# Mutating a minibinder against a putative ubiquitin-conjugating enzyme E2

The starting design was a helical, 77-residue minibinder set against a helix and nearby loops of its target, a putative eukaryotic ubiquitin-conjugating enzyme E2. Every structure and binding outcome here was computed, and none was measured.

Target sequence: MSEVIVPRSFRLLDELERGQKGNVSEGVSFGLESADDITLSNWSCTIFGQPGTVFENRIYSLTIFCDDNYPDSPPTVKFDTKIEMSCVDNCGRVIKNNLHILKNWNRNYTIETILISLRQEMLSSANKRLPQPNEGEVYSNN

Starting binder: NKRLSYEELKRELEGIIRENPEATTAEQILMHFRHKHKELIEQLSEELIRDVFKEDEELAEDAVRDVPILKEILRAN

Modelled complex:
């Protein structure tokens, strides 16, 4: 039985089409940073903060970068909006070893999977009451 | 809405290849074609693909494999 190999770009195109349908019920959104990015590498994403946490009613912007090895390897993930969370360093980068799905990456995971996982991390005891920077502040100088 | 003749469609695909010399794989070429001519993807046939890529059998086989996948993704919306 032969197996169909979906090229990287076609997998990312499928993710793009799904993001364009809107996924507001999960509190996340994702799309290309630029419409002319033919390689589908640079993604502009948002997460709506979890109710009942210090993140409540805040909107977080993130950049996700999918290199040539995606989806065989995880993308890199960086918050643009300042956030204090156990899986995020002081420059806004998501620390691979501190988020389960990035540490134990599976090629079937998607950009949406990552965003949902980050939003779920907001509910953890380590994060749900963690003091936050002022709403809307952004990291500078990337 | 526009349906091209076989020869017109062939020229469009050949044009994408000429305009994008850095695009050397079937995947890359098809993504450039989709970027400029998303609406024409449904008209790509195996016959046309083999004609355009006749000088490179491996590229032709890759494109013949890839076009149906691309069509399915675009149809699923």
């Amino acid at each position: 039985m032969s197996e169909v190999i979906v090229p990287r770009s076609f997998r990312l195109l499928d993710e793009l089409e799904r993001g364009q349908k809107g996924n507001v019920s999960e509190g996340v959104s994702f799309g290309l940073e630029s419409a002319d990015d033919i390689t589908l590498s640079n993604w502009s994403c948002t997460i709506f903060g979890q109710p009942g946490t210090v993140f409540e009613n805040r909107i977080y912007s993130l950049t996700i970068f999918c290199d040539d090895n995606y989806p065989d390897s995880p993308p890199t993930v960086k918050f643009d909006t300042k956030i204090e969370m156990s899986c995020v360093d002081n420059c806004g980068r998501v620390i691979k070893n501190n988020l389960h799905i990035l540490k134990n990456w599976n090629r079937n995971y998607t950009i949406e999977t990552i965003l949902i996982s980050l939003r779920q991390e907001m509910l953890s005891s380590a994060n749900k009451r963690l003091p936050q920077p002022n709403e809307g502040e952004v990291y500078s100088n990337n | 809405n526009k349906r091209l003749s076989y020869e017109e469609l062939k020229r469009e695909l050949e044009g994408i290849i000429r305009e994008n010399p850095e695009a050397t794989t079937a995947e890359q070429i098809l993504m450039h074609f989709r970027h400029k001519h998303k609406e024409l993807i449904e008209q790509l046939s195996e016959e046309l693909i083999r004609d355009v890529f006749k000088e490179d059998e491996e590229l032709a086989e890759d494109a013949v494999r890839d076009v149906p996948i691309l069509k399915e993704i675009l149809r699923a919306n």

The binder's second and fifth helices gathered around the target's Phe10 and Leu13, with the second also reaching target Ser9 and Ile38. Binder Lys38 formed a salt bridge with target Glu17. Each trial tested a mutation on the best design so far, called the template.

## Trial 1: R34Y

Binder Arg34, in the second helix, packed against target Leu13. R34Y was predicted to make binding stronger, and the variant became the template. Tyr34 kept that contact and added a hydrogen bond to target Glu17. Tyrosine probably suited this spot by offering a ring to the leucine and a hydroxyl to the carboxylate.

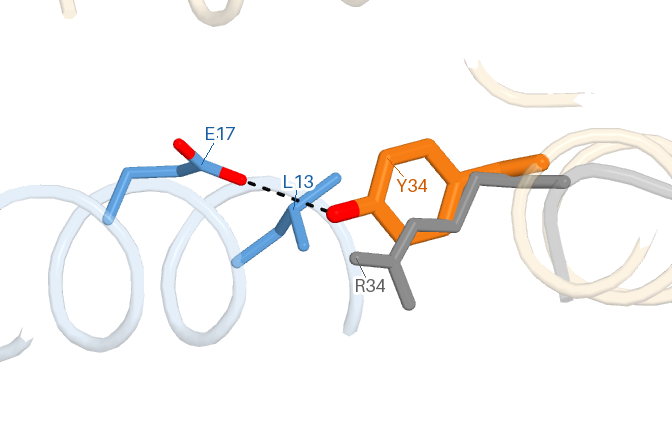
R34Y beside target Leu13 and Glu17, with the old side chain gray, the new one orange and target residues blue. Throughout, dashed lines are the polar contacts of just the one model drawn; the text goes by what most predictions agree on, which may be fewer bonds.

## Trial 2: L70V

Binder Leu70, in the fifth helix, rested on target Phe10. The binder with L70V was expected to bind more avidly than the template, and replaced it. Val70 touched both Phe10 and Leu13. Binder Glu27, Met31 and Ile73 picked up target Phe10, Ile38 and Leu13, respectively, while binder Ile69 lost target Val6. The smaller side chain may have let the helices settle differently.

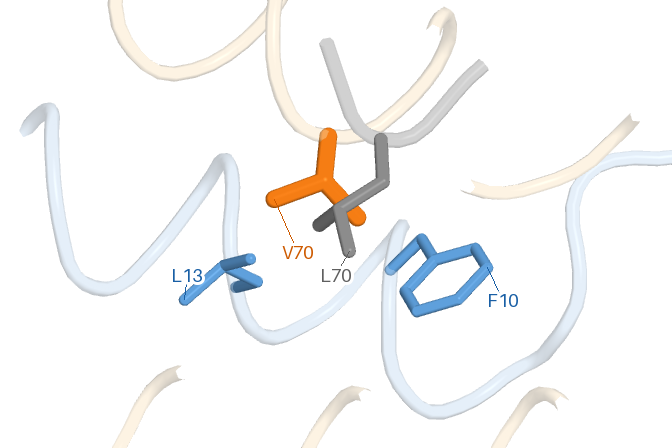
L70V with target Phe10 and Leu13.

## Trial 3: I16V

Binder Ile16, in the first helix, had no steady contact with the target. Predicted affinity with I16V was essentially unaltered, so the template stayed. Valine made no lasting contact either, and removing a methyl group away from the interface apparently mattered little.

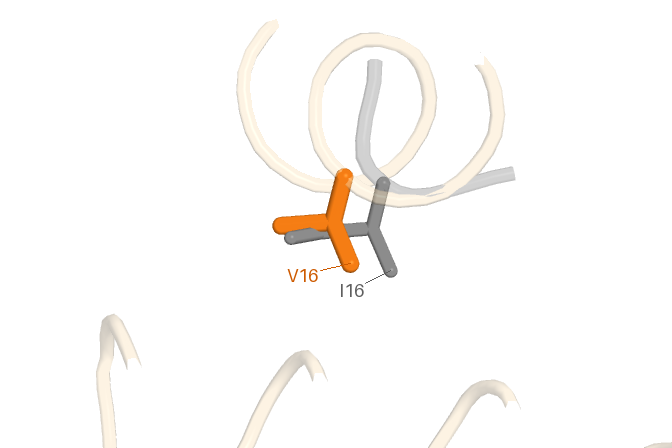
I16V, with no target residue close enough to draw.

## Trial 4: E27F

Binder Glu27, in the second helix, lay against target Pro7, Ser9 and Phe10, and hydrogen-bonded to Ser9's side chain and backbone. Modelling placed E27F far below the template. The variant could not be positioned confidently on the target. Phenylalanine cannot make those hydrogen bonds, which probably helped anchor the binder.

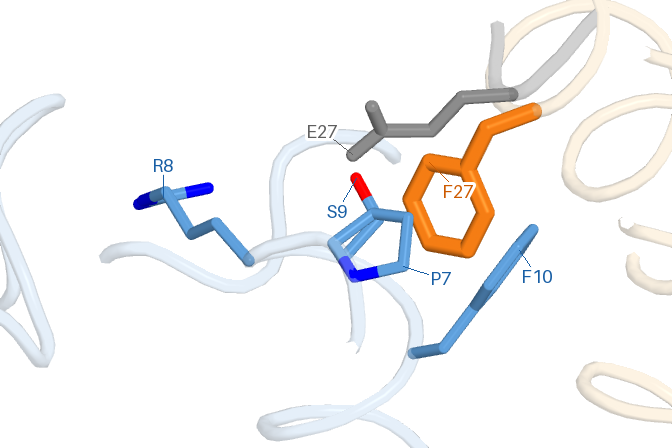
E27F laid onto the template's pose, with target Pro7, Arg8, Ser9 and Phe10.

## Trial 5: E27Q

E27Q replaced the same carboxylate, the partner of target Ser9, with an amide of similar size. It was predicted to make binding weaker. Gln27 still touched target Pro7 and Phe10 and hydrogen-bonded to Ser9, but lost the backbone bond and the packing on that serine. The site seemed to favor a charged group with both oxygens able to accept hydrogen bonds.

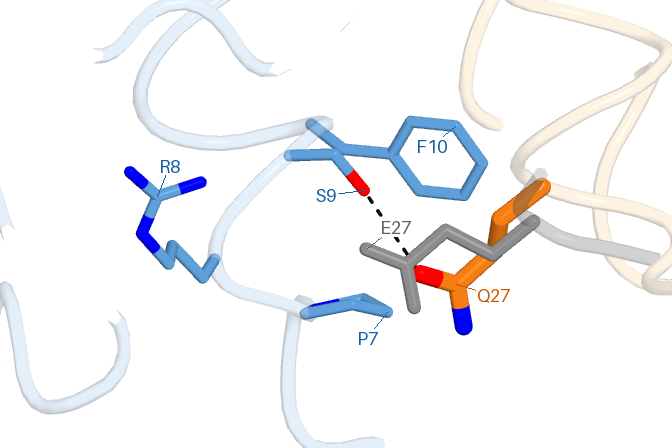
E27Q with target Pro7, Arg8, Ser9 and Phe10.

## Trial 6: I73R

Binder Ile73, in the fifth helix, packed on target Phe10, Leu13 and Asp14. The binder with I73R was expected to bind far less avidly than the template. No reliable binding arrangement emerged. Despite the nearby aspartate, a long, charged side chain probably fitted poorly against the hydrophobic phenylalanine and leucine.

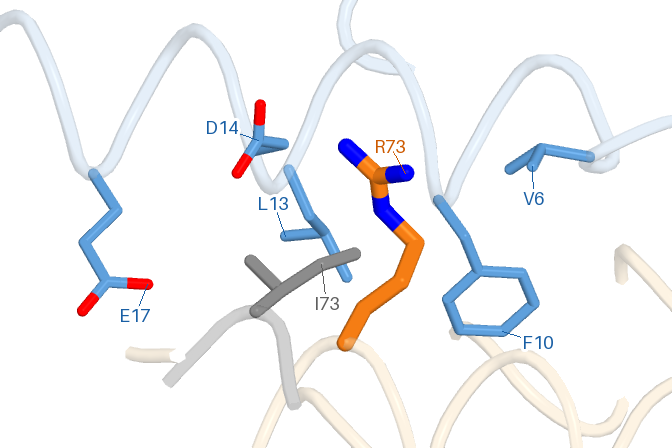
I73R with target Val6, Phe10, Leu13, Asp14 and Glu17.

## Trial 7: N77H

In the template, the binder's terminal Asn77 hydrogen-bonded to target Asp14 and touched Glu17 and Arg18. Predicted affinity with N77H was improved, and the mutation was carried forward alongside R34Y and L70V. His77 kept those interactions, added a hydrogen bond to the Asp14 backbone and reached target Lys21. Its imidazole ring plausibly combined hydrogen bonding with a broader packing surface.

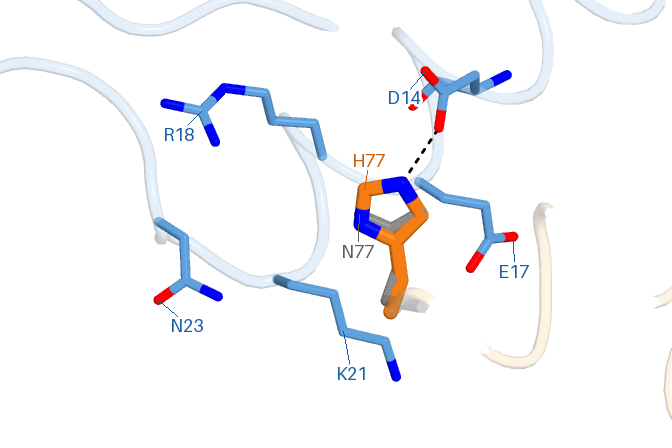
N77H with target Asp14, Glu17, Arg18, Lys21 and Asn23.

## Trial 8: H35L

Binder His35, in the second helix, leaned on the target's loop residue Ile38. The calculations put H35L far below the template. Leu35 still touched that isoleucine, and binder Lys38 even gained a hydrogen bond to target Gln20. The contacts did not explain the drop.

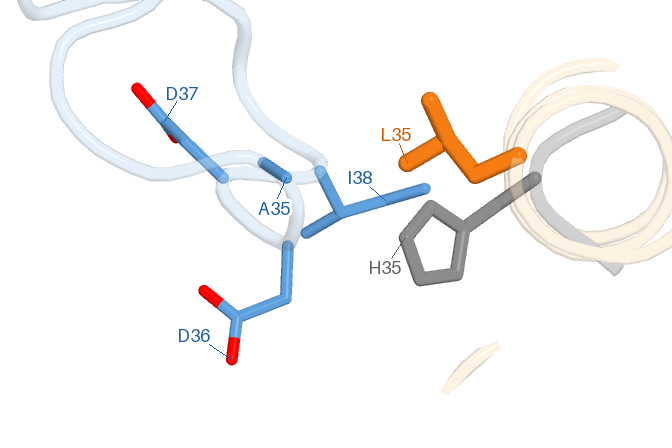
H35L with target Ala35, Asp36, Asp37 and Ile38.

## Trial 9: V70L

Binder Val70 now touched only target Phe10, and V70L restored the original leucine. This was predicted to make binding no different, so valine stayed. Leu70 also sat on Phe10. Binder Ile69 gained target Val4, Val6 and Pro7, while binder Glu27, Met31 and Ile73 gave up the contacts gained in trial 2. These shifts may have balanced out, and valine's earlier advantage was not evident with His77 present.

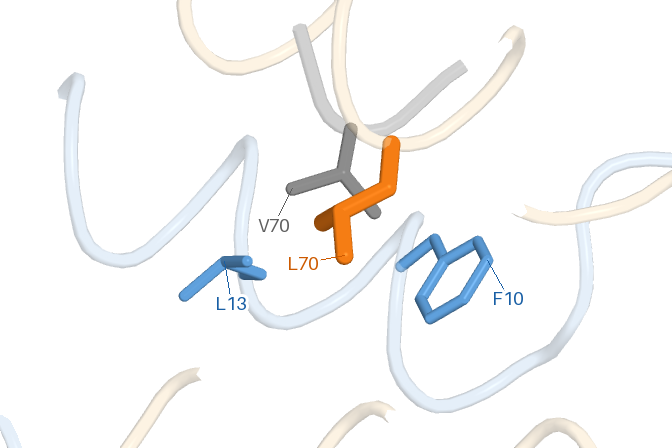
V70L with target Phe10 and Leu13.

## Trial 10: I69M

Binder Ile69, in the fifth helix, packed against target Phe10. The binder with I69M was expected to bind about as avidly as the template, which was retained. Met69 kept Phe10 and extended to target Val4 and Pro7. Those loop residues, at the edge of the site, apparently offered little extra reward.

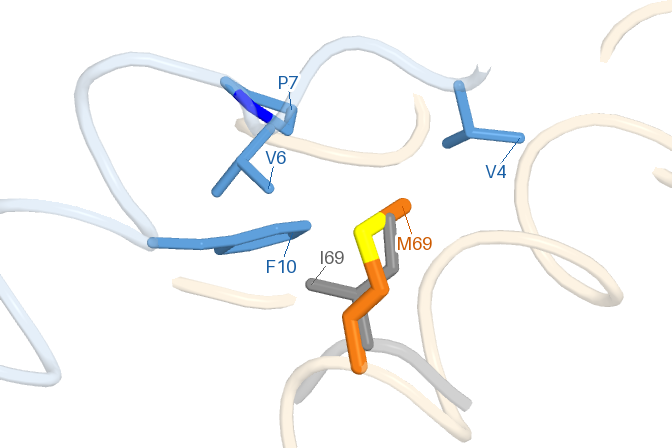
I69M with target Val4, Val6, Pro7 and Phe10.

## Trial 11: H35F

H35F exchanged the binder histidine resting on target Ile38 for another aromatic residue. Predicted affinity was essentially unaltered, and histidine stayed. Phe35 spread across target Leu32, Asp36, Asp37, Ile38 and Leu40, while binder Ile73 lost target Leu13. Given the leucine result, a flat ring seemed to matter more here than hydrophobicity.

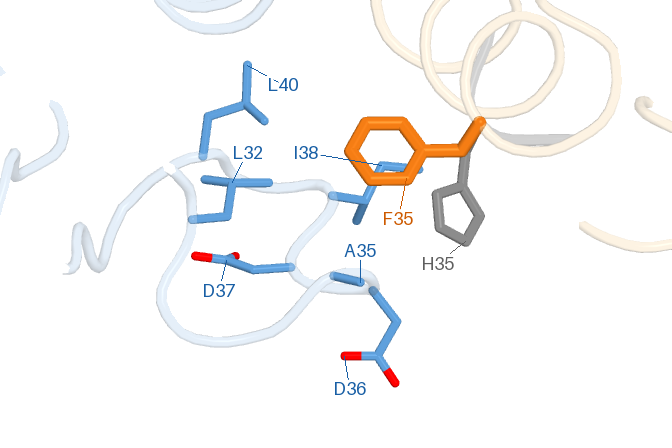
H35F with target Leu32, Ala35, Asp36, Asp37, Ile38 and Leu40.

## Trial 12: I69L

I69L swapped the binder isoleucine beside target Phe10 for its isomer. Modelling placed it about level with the template, and it was not adopted. Leu69 touched target Val4 as well as Phe10. As with methionine, covering Phe10 with a nonpolar side chain seemed sufficient, whatever its branching.

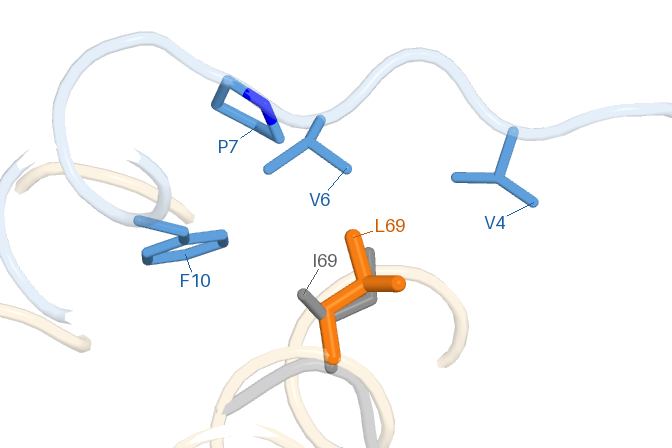
I69L with target Val4, Val6, Pro7 and Phe10.

## Trial 13: H77Q

Binder His77 hydrogen-bonded to target Asp14 and lay along Glu17, Arg18 and Lys21. H77Q was predicted to make binding weaker. Gln77 preserved the packing but lost the bonds to Asp14's side chain and backbone. Both amides, asparagine and glutamine, thus trailed histidine, which probably presented its polar atoms to Asp14 in a better geometry.

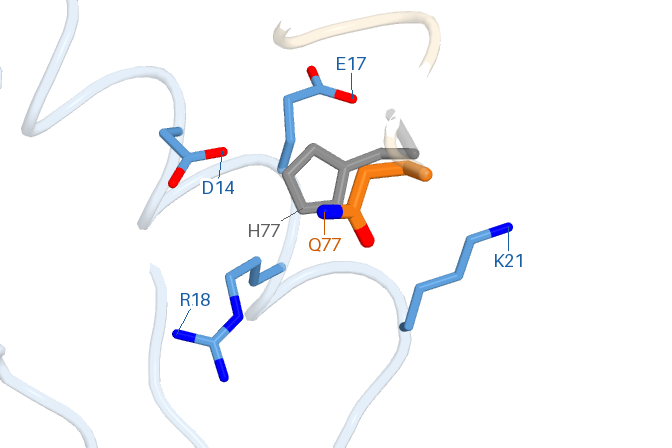
H77Q with target Asp14, Glu17, Arg18 and Lys21.

## Trial 14: H32L

Binder His32, in the second helix, packed on target Ile38. The binder with H32L was expected to bind less avidly than the template. Leucine still touched the isoleucine, but neighboring binder Met31 no longer did. The histidine may have helped seat this helix against the target loop.

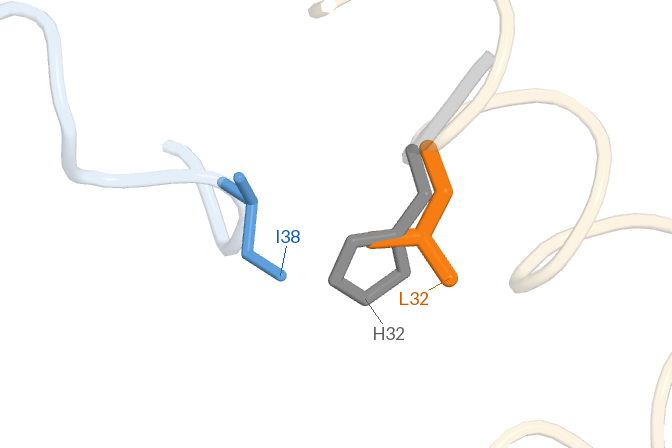
H32L with target Ile38.

## Trial 15: H32I

H32I put a beta-branched residue in place of that same histidine beside target Ile38. Predicted affinity was severely compromised. Ile32 had no stable target contact, binder Met31 lost target Ile38, and binder His77 lost target Lys21. Branching close to the backbone may have shortened the reach and strained the helix, making isoleucine more disruptive than leucine.

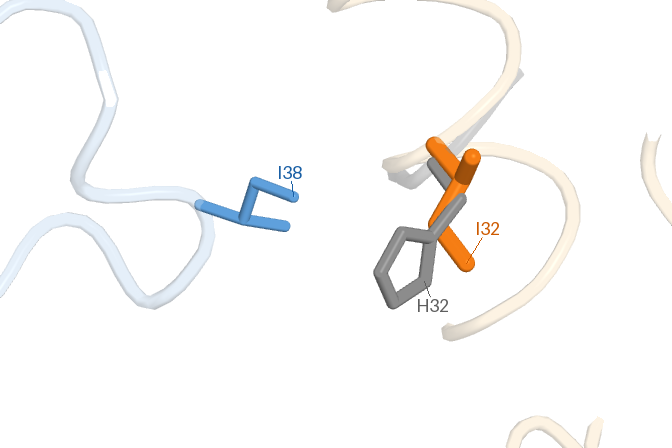
H32I with target Ile38.

## Trial 16: L74Y

Binder Leu74, in the fifth helix, rested against target Glu17. The calculations put L74Y below the template. Tyr74 made no persistent target contact, and binder His77 lost its bond to the backbone of target Asp14. The larger ring may have been unable to fit where leucine sat, disturbing the binder's tail.

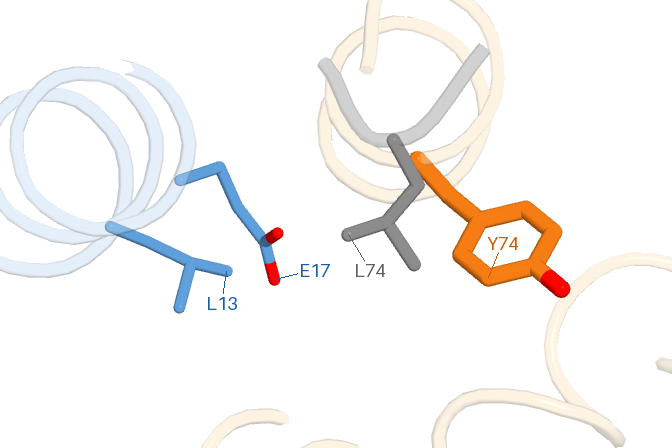
L74Y with target Leu13 and Glu17.

## Trial 17: E27K

E27K reversed the charge of the binder glutamate that hydrogen-bonded to target Ser9. It was predicted to make binding much weaker, and no dependable placement on the target was found. Lysine's ammonium group cannot accept hydrogen bonds and might also be repelled by nearby target Arg8. Together, the variants here suggested a need for acceptors, which glutamine only partly met.

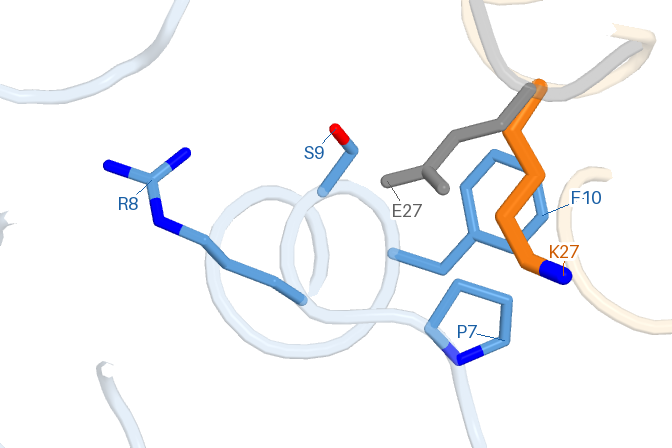
E27K laid onto the template's pose, with target Pro7, Arg8, Ser9 and Phe10.

## Trial 18: Y34H

Binder Tyr34 packed on target Leu13 and hydrogen-bonded to Glu17. The binder with Y34H was expected to bind less avidly than the template. His34 kept Leu13 but lost the hydrogen bond, and binder Lys38 lost its salt bridge to Glu17. Tyrosine's longer reach probably helped hold that glutamate in place, something a ring alone could not do.

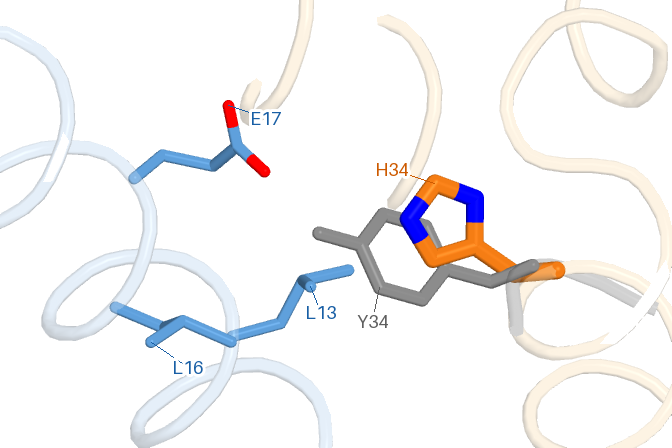
Y34H with target Leu13, Leu16 and Glu17.

## Trial 19: M31L

Binder Met31, in the second helix, spanned target Ser9, Phe10, Leu13, Ile38 and Leu40. Predicted affinity with M31L was severely compromised. Leu31 retained only Ser9 and Ile38. Binder Glu27 lost its bond to the Ser9 backbone, and binder Ile73 lost target Leu13. New contacts from binder Tyr34 to target Leu16 and binder Lys38 to target Gln20 did not compensate. Methionine's long, flexible chain probably filled the space between the target's helix and loop better than branched leucine.

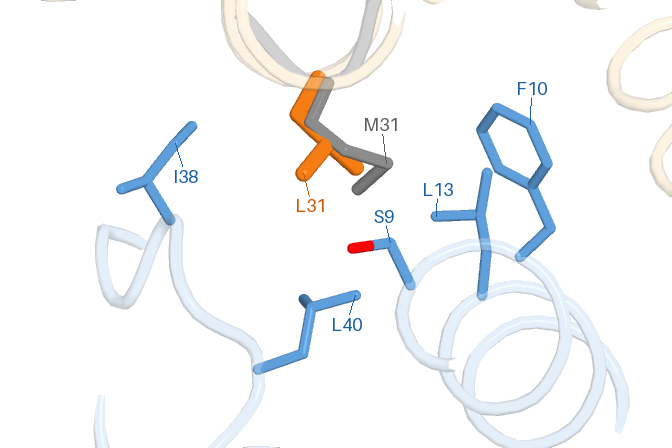
M31L with target Ser9, Phe10, Leu13, Ile38 and Leu40.

## The final design

The best design overall carried R34Y/L70V/N77H. It was predicted to bind far better than the starting design, with a confidently modelled interface.

Final binder: NKRLSYEELKRELEGIIRENPEATTAEQILMHFYHKHKELIEQLSEELIRDVFKEDEELAEDAVRDVPIVKEILRAH

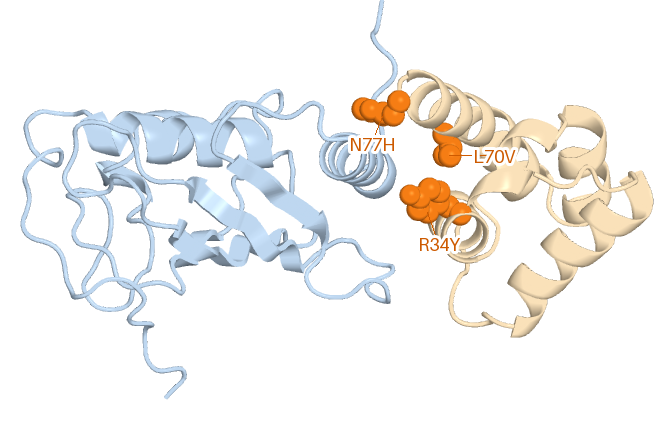
The final complex, with the target pale blue, the binder pale orange and side chains that differ from the start as orange spheres.

## What this target wants from a binder

The predictions favored a hydrophobic center over target Phe10 and Leu13, with flexible methionine at binder position 31 and isoleucine at 73. Binder Leu30 and Asp66 also touched Phe10 but were not tested. There was more latitude at 69, which accepted isoleucine, leucine or methionine, and at 70, where valine and leucine were comparable in the final background.

Around that center, the models preferred well-placed polar groups: binder Glu27 for target Ser9, binder Tyr34 alongside Lys38 for target Glu17, and binder His77 for target Asp14. Beside target Ile38 they favored rings, with histidine at binder position 32 and histidine or phenylalanine at 35.

The predictions argued against replacing the binder's carboxylate at 27, shortening 34 to histidine or using an amide at 77. They also disfavored arginine at 73, tyrosine in place of leucine at 74, leucine at 31, 32 or 35, and isoleucine at 32. Extra contacts at the edge of the site did not by themselves improve predicted binding.